# Editing a nanobody against a DUF6884 protein

The target is a DUF6884 domain-containing protein from Bacillaceae: MYVKQLSVIPCGIKKIWDKQPELGPVPAGEAYIGTFHRLCQNYAEMFTDQWVVLSAKHGFLFKEDIVDRNYDVTFNQKNKEIISYDHLREQVKEKGLAQFDELIVLTGKKYKIVINESFDDSMPRSFPLLQCKGIGYMQQLLKKAVEEGKPLTKENL

The starting binder is a 119-residue nanobody: EVQLVESGGGLVKPGGSLRLSCAASGFTEDYIAMAWFRQAPGKEREFVSKIKLSGKTFYADSVKGRFTISRDNAKNSLYLQMNSLRAEDTAVYYCARMFRTAGDYEFIWGQGTLVTVSS

Predicted complex (target, then binder):
Amino acid sequence: MYVKQLSVIPCGIKKIWDKQPELGPVPAGEAYIGTFHRLCQNYAEMFTDQWVVLSAKHGFLFKEDIVDRNYDVTFNQKNKEIISYDHLREQVKEKGLAQFDELIVLTGKKYKIVINESFDDSMPRSFPLLQCKGIGYMQQLLKKAVEEGKPLTKENL
Amino acid sequence: EVQLVESGGGLVKPGGSLRLSCAASGFTEDYIAMAWFRQAPGKEREFVSKIKLSGKTFYADSVKGRFTISRDNAKNSLYLQMNSLRAEDTAVYYCARMFRTAGDYEFIWGQGTLVTVSS
Repeated sequence: MYVKQLSVIPCGIKKIWDKQPELGPVPAGEAYIGTFHRLCQNYAEMFTDQWVVLSAKHGFLFKEDIVDRNYDVTFNQKNKEIISYDHLREQVKEKGLAQFDELIVLTGKKYKIVINESFDDSMPRSFPLLQCKGIGYMQQLLKKAVEEGKPLTKENL
Repeated sequence: EVQLVESGGGLVKPGGSLRLSCAASGFTEDYIAMAWFRQAPGKEREFVSKIKLSGKTFYADSVKGRFTISRDNAKNSLYLQMNSLRAEDTAVYYCARMFRTAGDYEFIWGQGTLVTVSS
């Protein structure tokens, strides 16, 4: 039976405009340049059917969605520019994200509440990186999965 | 039940080429990808290349630029074109299909075909 997976990956702090300030709008798939983000992107591309970035400012972004310019908004700030849960739920409907069979959430612990507020409770989801003691372990797991050609499982984590 | 049978292995000199084939037989299943893995003597089985249902391909860094994965859906077959072969490519090459289950995954493996790269 075919299980269609959507993965949700974090932005990270580093963006392409930090290195190329004169660069104009780019697709979201090119905008985020941090190591953890890139490892998540590689994993998602290899093992899942589709992925979205979860941006604190812009919400859910497909890799083709355009990001106009640099920004510094994260979910761990107290910032009015953080996207509301209502807007996230609207994006889930408008972008068809609930049509997948399950979510593979490659974010840390802080994003769990955001995912749970954005998707209906009945939408199956897993957080395969939450068992990790820190981002270094998360990066090692992602890199190993891609190198070995074998996805992470909830029981191996 | 799907059975996978690899062919095309053999002895080749460094710099040479081989084309591996993998024929699938039995009932059709919902799989998400087809792949090649290899296992050198005394080593763990390692990833070589993968092709998703979408046609998107992936390669281990050690073979990128030298190996090409392809498929023929009408013949239910998977191929690996191996060029510029090196001694370290010596291994048994396995064809695989990957399936998802609820919260997990499975592989179905072929029996393997031996590739030896030697002077």

The site brings together the target's N-terminus (Met1 to Gln5), a helix end and loop (Glu45 to Asp49), and a stretch from Val146 to Lys154, along with Asp101, Glu102 and Pro124. Numbering is sequential along each chain, and all edits are to the binder. Every structure and binding outcome here is computed, not measured.

## 1. Ile32Leu + Tyr105His

Would Ile32Leu + Tyr105His help or hurt the interaction? Hurt badly, the prediction says. In the starting design, our first running best, Ile32 in CDR1 rests against target Tyr2, and Tyr105 in CDR3 against target Lys150, Pro151 and Thr153. The candidate cannot be placed reliably, and neither edit can be singled out.

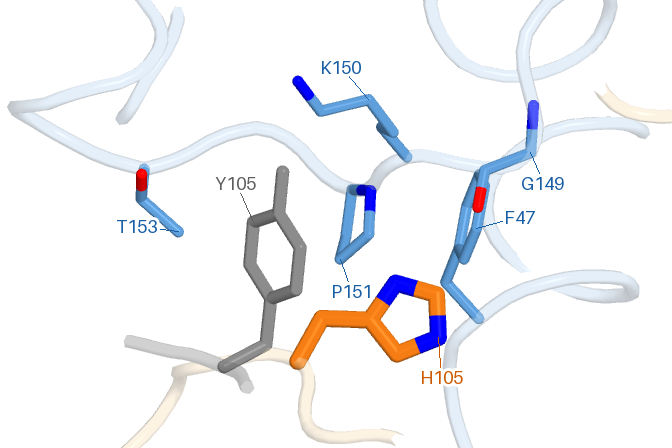
Tyr105His, with the old side chain gray, the new one orange, and target residues including Lys150, Pro151 and Thr153 blue. The close-ups each come from a single predicted structure, whose polar contacts are dashed; some don't hold up in repeat predictions, and the text doesn't count them.

## 2. Phe58Tyr + Phe107Tyr

What's the likely effect of Phe58Tyr + Phe107Tyr? A large loss in predicted binding. Phe58 in CDR2 lies against target Glu45 and Met46, and Phe107 in CDR3 against target Lys150. Each ring gains a hydroxyl, which may be costly to bury, but the new contacts are uncertain.

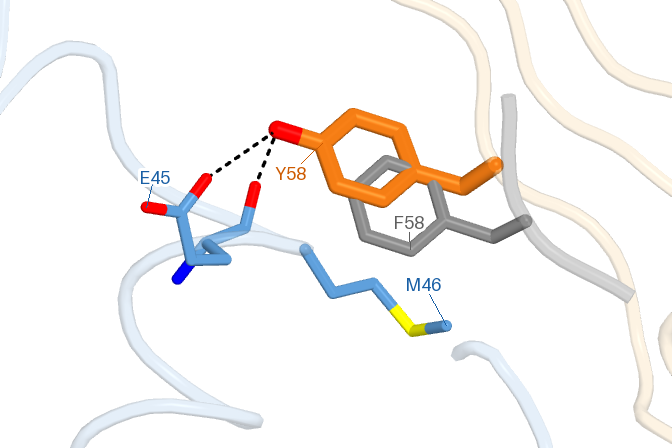
Phe58Tyr beside target Glu45 and Met46.

## 3. Tyr105Phe

Should Tyr105Phe go into affinity maturation? No; it is predicted to undermine binding. The ring that met target Lys150, Pro151 and Thr153 is kept, so the hydroxyl seems to matter. The old contacts don't show why, and no dependable new pose emerges.

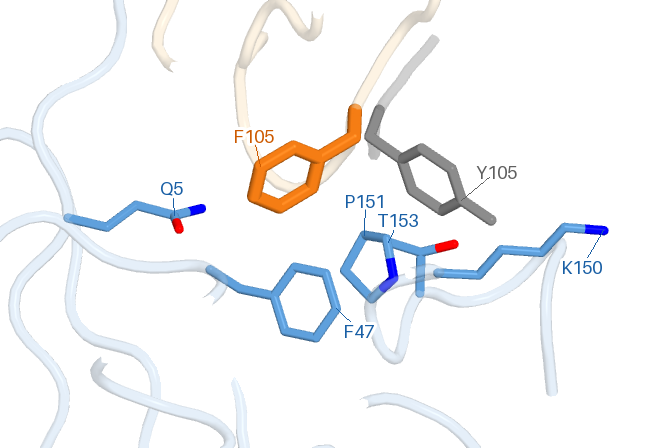
Tyr105Phe with target Gln5, Phe47, Lys150, Pro151 and Thr153.

## 4. Asp30Ile + Lys52His

How does Asp30Ile + Lys52His rate as a modification? Very harmful, as modelled. Asp30 in CDR1 touches target Met1, while Lys52 in CDR2 hydrogen-bonds to the backbone of target Glu45 and Thr48. The candidate's placement is unclear, and either edit could be responsible.

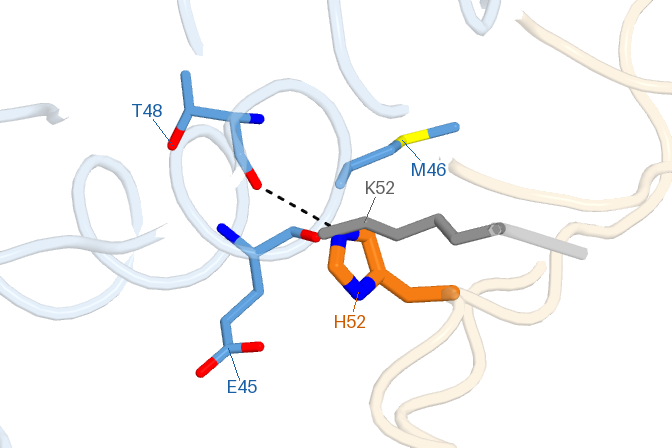
Lys52His near target Glu45, Met46 and Thr48.

## 5. Arg100Glu

Does Arg100Glu reduce the binder's hold? Yes, the predicted hold drops sharply, leaving no credible pose. Arg100 in CDR3 hydrogen-bonds to target Gln5 and the backbone of target Val3 and Phe47, and forms a salt bridge with target Asp49. Glutamate cannot donate those bonds and would probably repel Asp49.

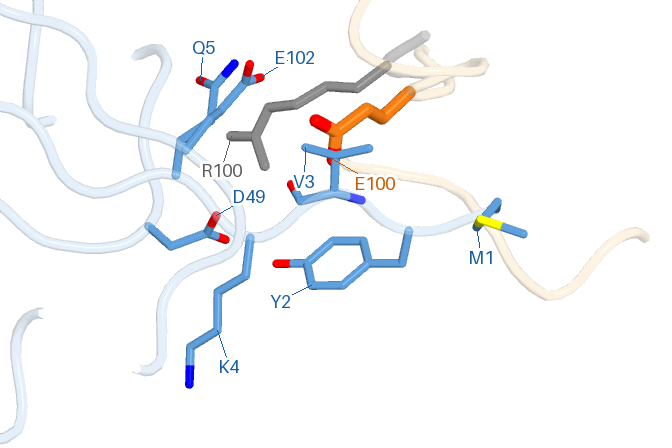
Arg100Glu laid onto the earlier pose, with target residues including Val3, Gln5 and Asp49.

## 6. Lys52Tyr

Good or bad for binding: Lys52Tyr? Very bad, by the computation. Lysine's flexible, positive tip suits the backbone carbonyls at the target's helix end, around Glu45 and Thr48. A bulky neutral ring probably cannot stand in, though its position is unresolved.

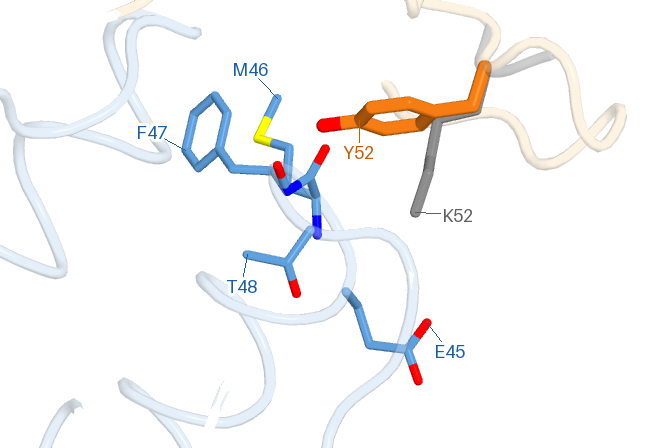
Lys52Tyr laid onto the earlier pose, beside target Glu45 to Thr48.

## 7. Lys52His

Would Lys52His alone help or hurt? Hurt, with a large predicted loss and no settled pose. Histidine is shorter and mostly uncharged, so it likely misses lysine's backbone bonds. This edit is enough to account for candidate 4, leaving the effect of Asp30Ile unknown.

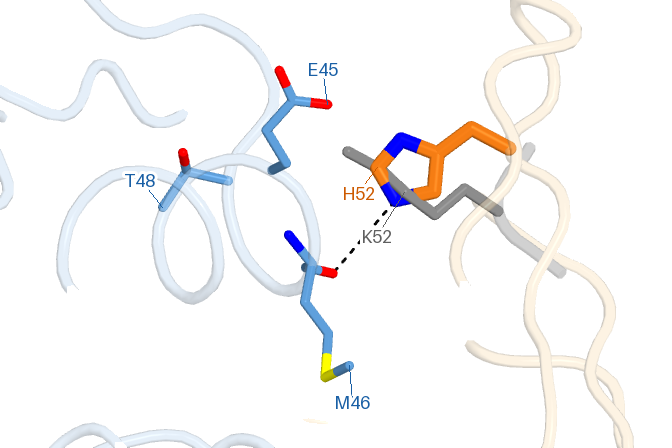
Lys52His with target Glu45, Met46 and Thr48.

## 8. Asp104Ser

What's the likely effect of Asp104Ser? A loss in modelled binding. Asp104 in CDR3 leans on target Thr153. Serine is smaller and neutral, but without a trustworthy pose we cannot tell which difference matters.

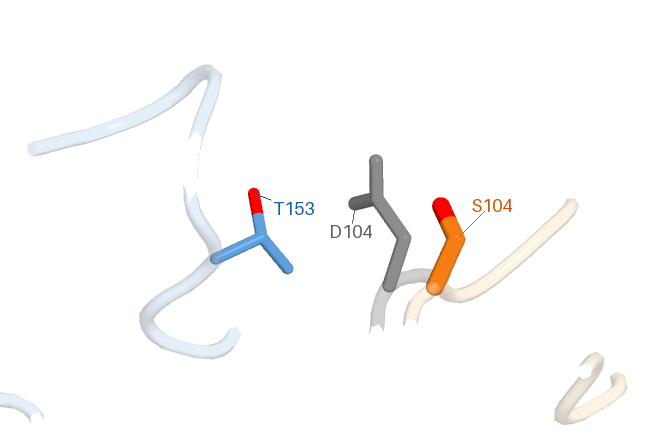
Asp104Ser beside target Thr153.

## 9. Phe58Ser + Tyr105Asp

Should Phe58Ser + Tyr105Asp go forward? No; it is expected to undermine binding severely. Small polar groups replace the rings that met target Met46 and Pro151. Lost packing at either spot is a plausible cause, though the new arrangement is uncertain.

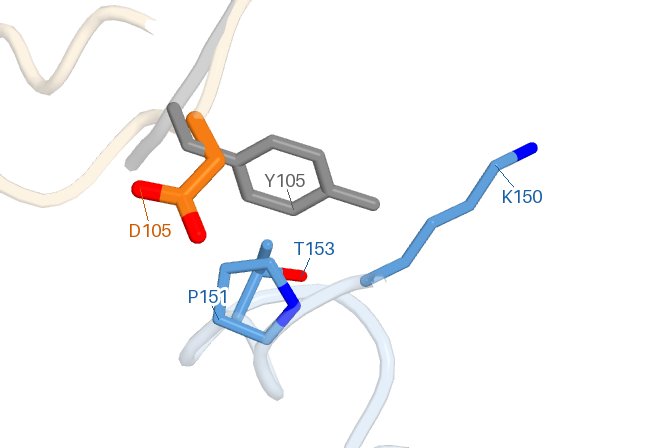
Tyr105Asp laid onto the earlier pose, near target Lys150, Pro151 and Thr153.

## 10. Glu29Asp + Asp30Gly

How does Glu29Asp + Asp30Gly rate? Beneficial, according to the prediction, and both edits enter the running best. Glu29 had no stable contact, whereas Asp29 grazes target Met1. Gly30 trades aspartate's packing against Met1 for a light brush with target Met1 and Tyr2. Shorter side chains and less negative charge may let CDR1 settle by the N-terminus, but such faint contacts explain little and credit neither edit alone.

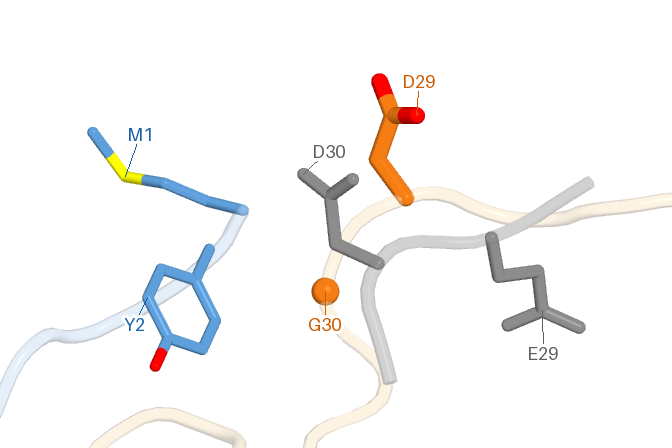
Glu29Asp + Asp30Gly with target Met1 and Tyr2.

## 11. Phe58Leu + Tyr105Gln

Does Phe58Leu + Tyr105Gln loosen the hold? Yes, the computed hold is far weaker. In the running best, Phe58 meets target Glu45 and Met46, and Tyr105 meets target Pro151 and Thr153. The candidate has no clear pose, but the loss suggests that at least one spot prefers a flat ring.

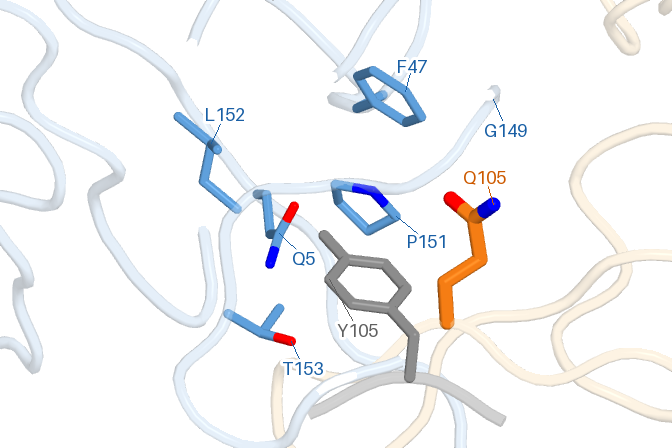
Tyr105Gln among target residues including Pro151, Leu152 and Thr153.

## 12. Asp29Leu + Tyr31Gly

Good or bad for binding: Asp29Leu + Tyr31Gly? Very bad, as predicted, with no reliable placement. Asp29 only skims target Met1 and Tyr31 has no lasting contact, so direct interactions don't explain it. A second glycine beside Gly30 might make CDR1 too floppy.

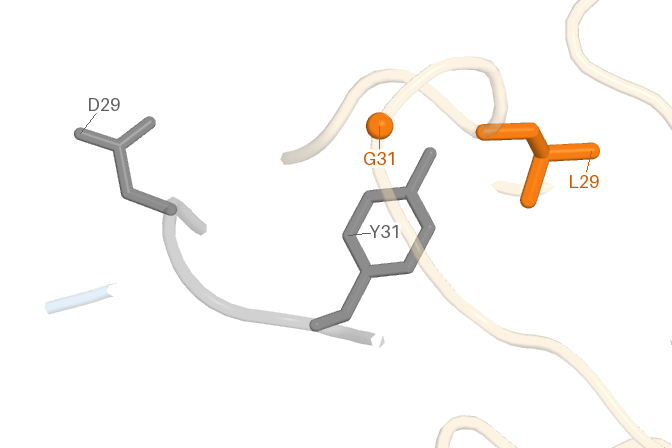
Asp29Leu + Tyr31Gly laid onto the earlier pose, with no target residue close enough to draw.

## 13. Asp104Ile

Would Asp104Ile help or hurt? Hurt greatly, in the modelling. Asp104 touches target Thr153 and sits near the like-charged target Glu155, so removing its charge might look attractive. Yet serine and isoleucine both lose. Aspartate may support the loop's shape, though neither candidate gives a pose firm enough to check.

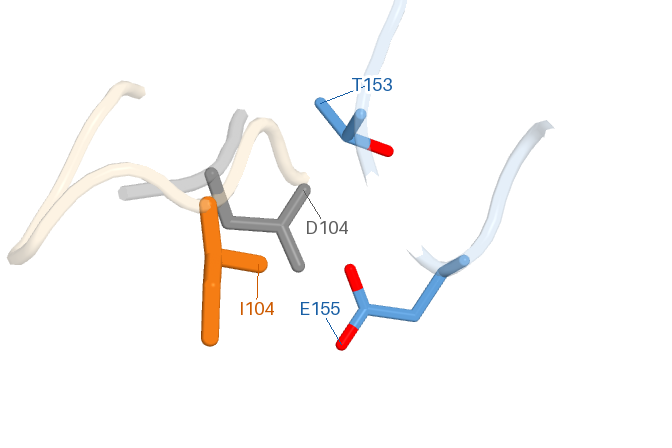
Asp104Ile with target Thr153 and Glu155.

## 14. Phe99Arg

What's the likely effect of Phe99Arg? A gain in predicted binding, so it joins the running best. Neither side chain at this CDR3 position keeps a contact with the target, leaving the gain unexplained. A shift in loop shape or long-range attraction to acidic target residues is possible.

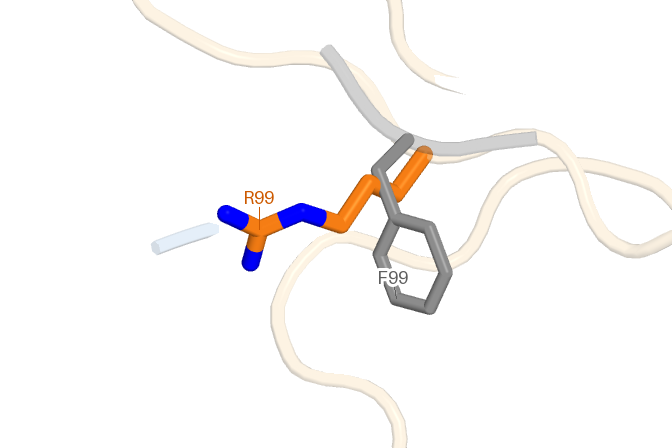
Phe99Arg, with no target residue close enough to draw.

## 15. Ala102Ile

Should Ala102Ile go into affinity maturation? Yes; it is predicted to boost binding, and the running best takes it on. Alanine in CDR3 scarcely reached target Val3. Isoleucine nestles against target Val3, Asp101, Glu102 and Pro124, probably filling spare room with its branched hydrocarbon. Contacts appear elsewhere too: binder Gly103 makes a backbone hydrogen bond to target Glu102, and the binder's framework Phe37 meets target Lys150.

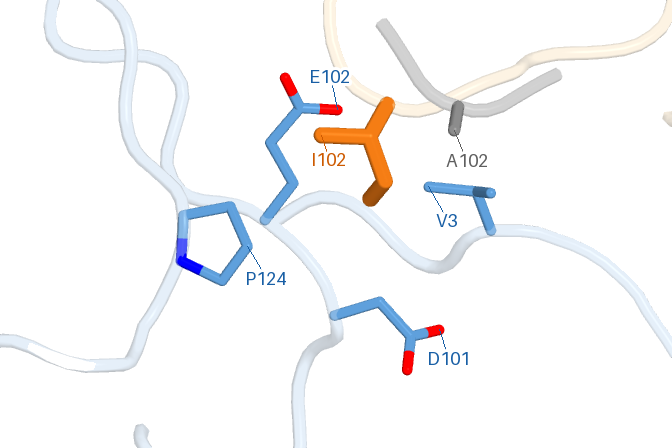
Ala102Ile with target Val3, Asp101, Glu102 and Pro124.

## 16. Arg100Leu

How does Arg100Leu rate? Very harmful to predicted binding. Leucine keeps arginine's packing against target Val3 and Gln5 but loses the hydrogen bonds and the salt bridge to target Asp49. Binder Phe37 also leaves target Lys150. Packing alone appears insufficient at position 100.

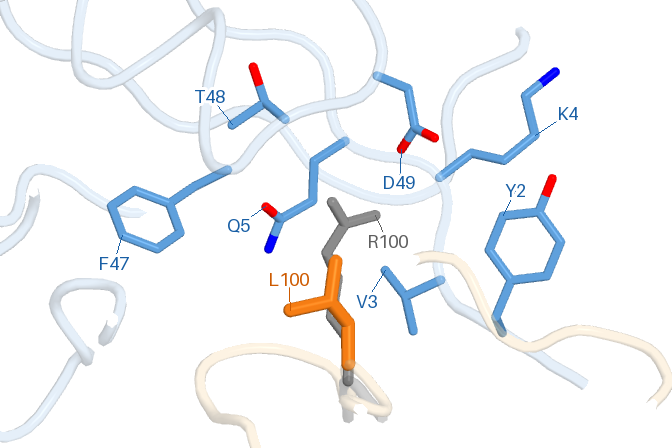
Arg100Leu among target residues including Val3, Gln5, Phe47 and Asp49.

## 17. Arg100Phe + Ile102His

Does Arg100Phe + Ile102His reduce the hold? Yes, the expected hold falls steeply, and the pose becomes uncertain. Phenylalanine cannot supply arginine's polar bonds, while histidine puts a polar ring where isoleucine met target Val3 and Pro124. Earlier candidates make losing Arg100 a likely cause, but histidine's share is unknown.

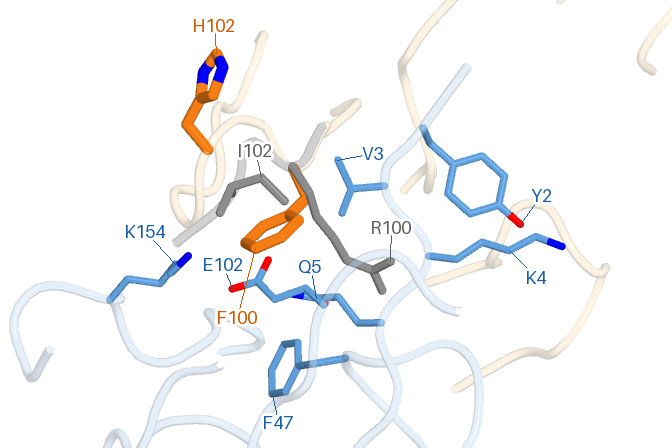
Arg100Phe + Ile102His among target residues including Val3, Gln5, Phe47 and Glu102.

## What this target wants

The overall best is candidate 15, carrying Glu29Asp + Asp30Gly + Phe99Arg + Ala102Ile: EVQLVESGGGLVKPGGSLRLSCAASGFTDGYIAMAWFRQAPGKEREFVSKIKLSGKTFYADSVKGRFTISRDNAKNSLYLQMNSLRAEDTAVYYCARMRRTIGDYEFIWGQGTLVTVSS

It is predicted to bind far better than the start, with a confidently modelled interface in which binder Asp29 hydrogen-bonds to the backbone of target Met1.

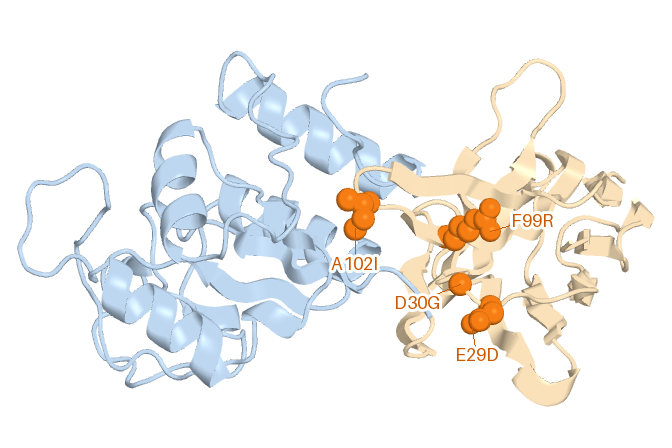
The final complex, with the target pale blue, the binder pale orange, and side chains that differ from the start as orange spheres.

The predictions favor long, positive hydrogen-bond donors at two binder positions: Lys52 at the target's helix end, and Arg100 by target Gln5 and Asp49. They also favor a branched hydrophobic residue at binder position 102, reaching target Val3 and Pro124, and tyrosine at 105 against target Pro151. Keeping binder Phe58 by target Met46 and Phe107 by target Lys150 looks prudent, although both were changed only in pairs.

At the binder's edges, the predictions prefer Asp29 with Gly30, Arg99 and Asp104, for less clear reasons. They argue against acidic or hydrophobic residues at 100, rings at 52, dropping the hydroxyl at 105, and swapping Asp104 for serine or isoleucine.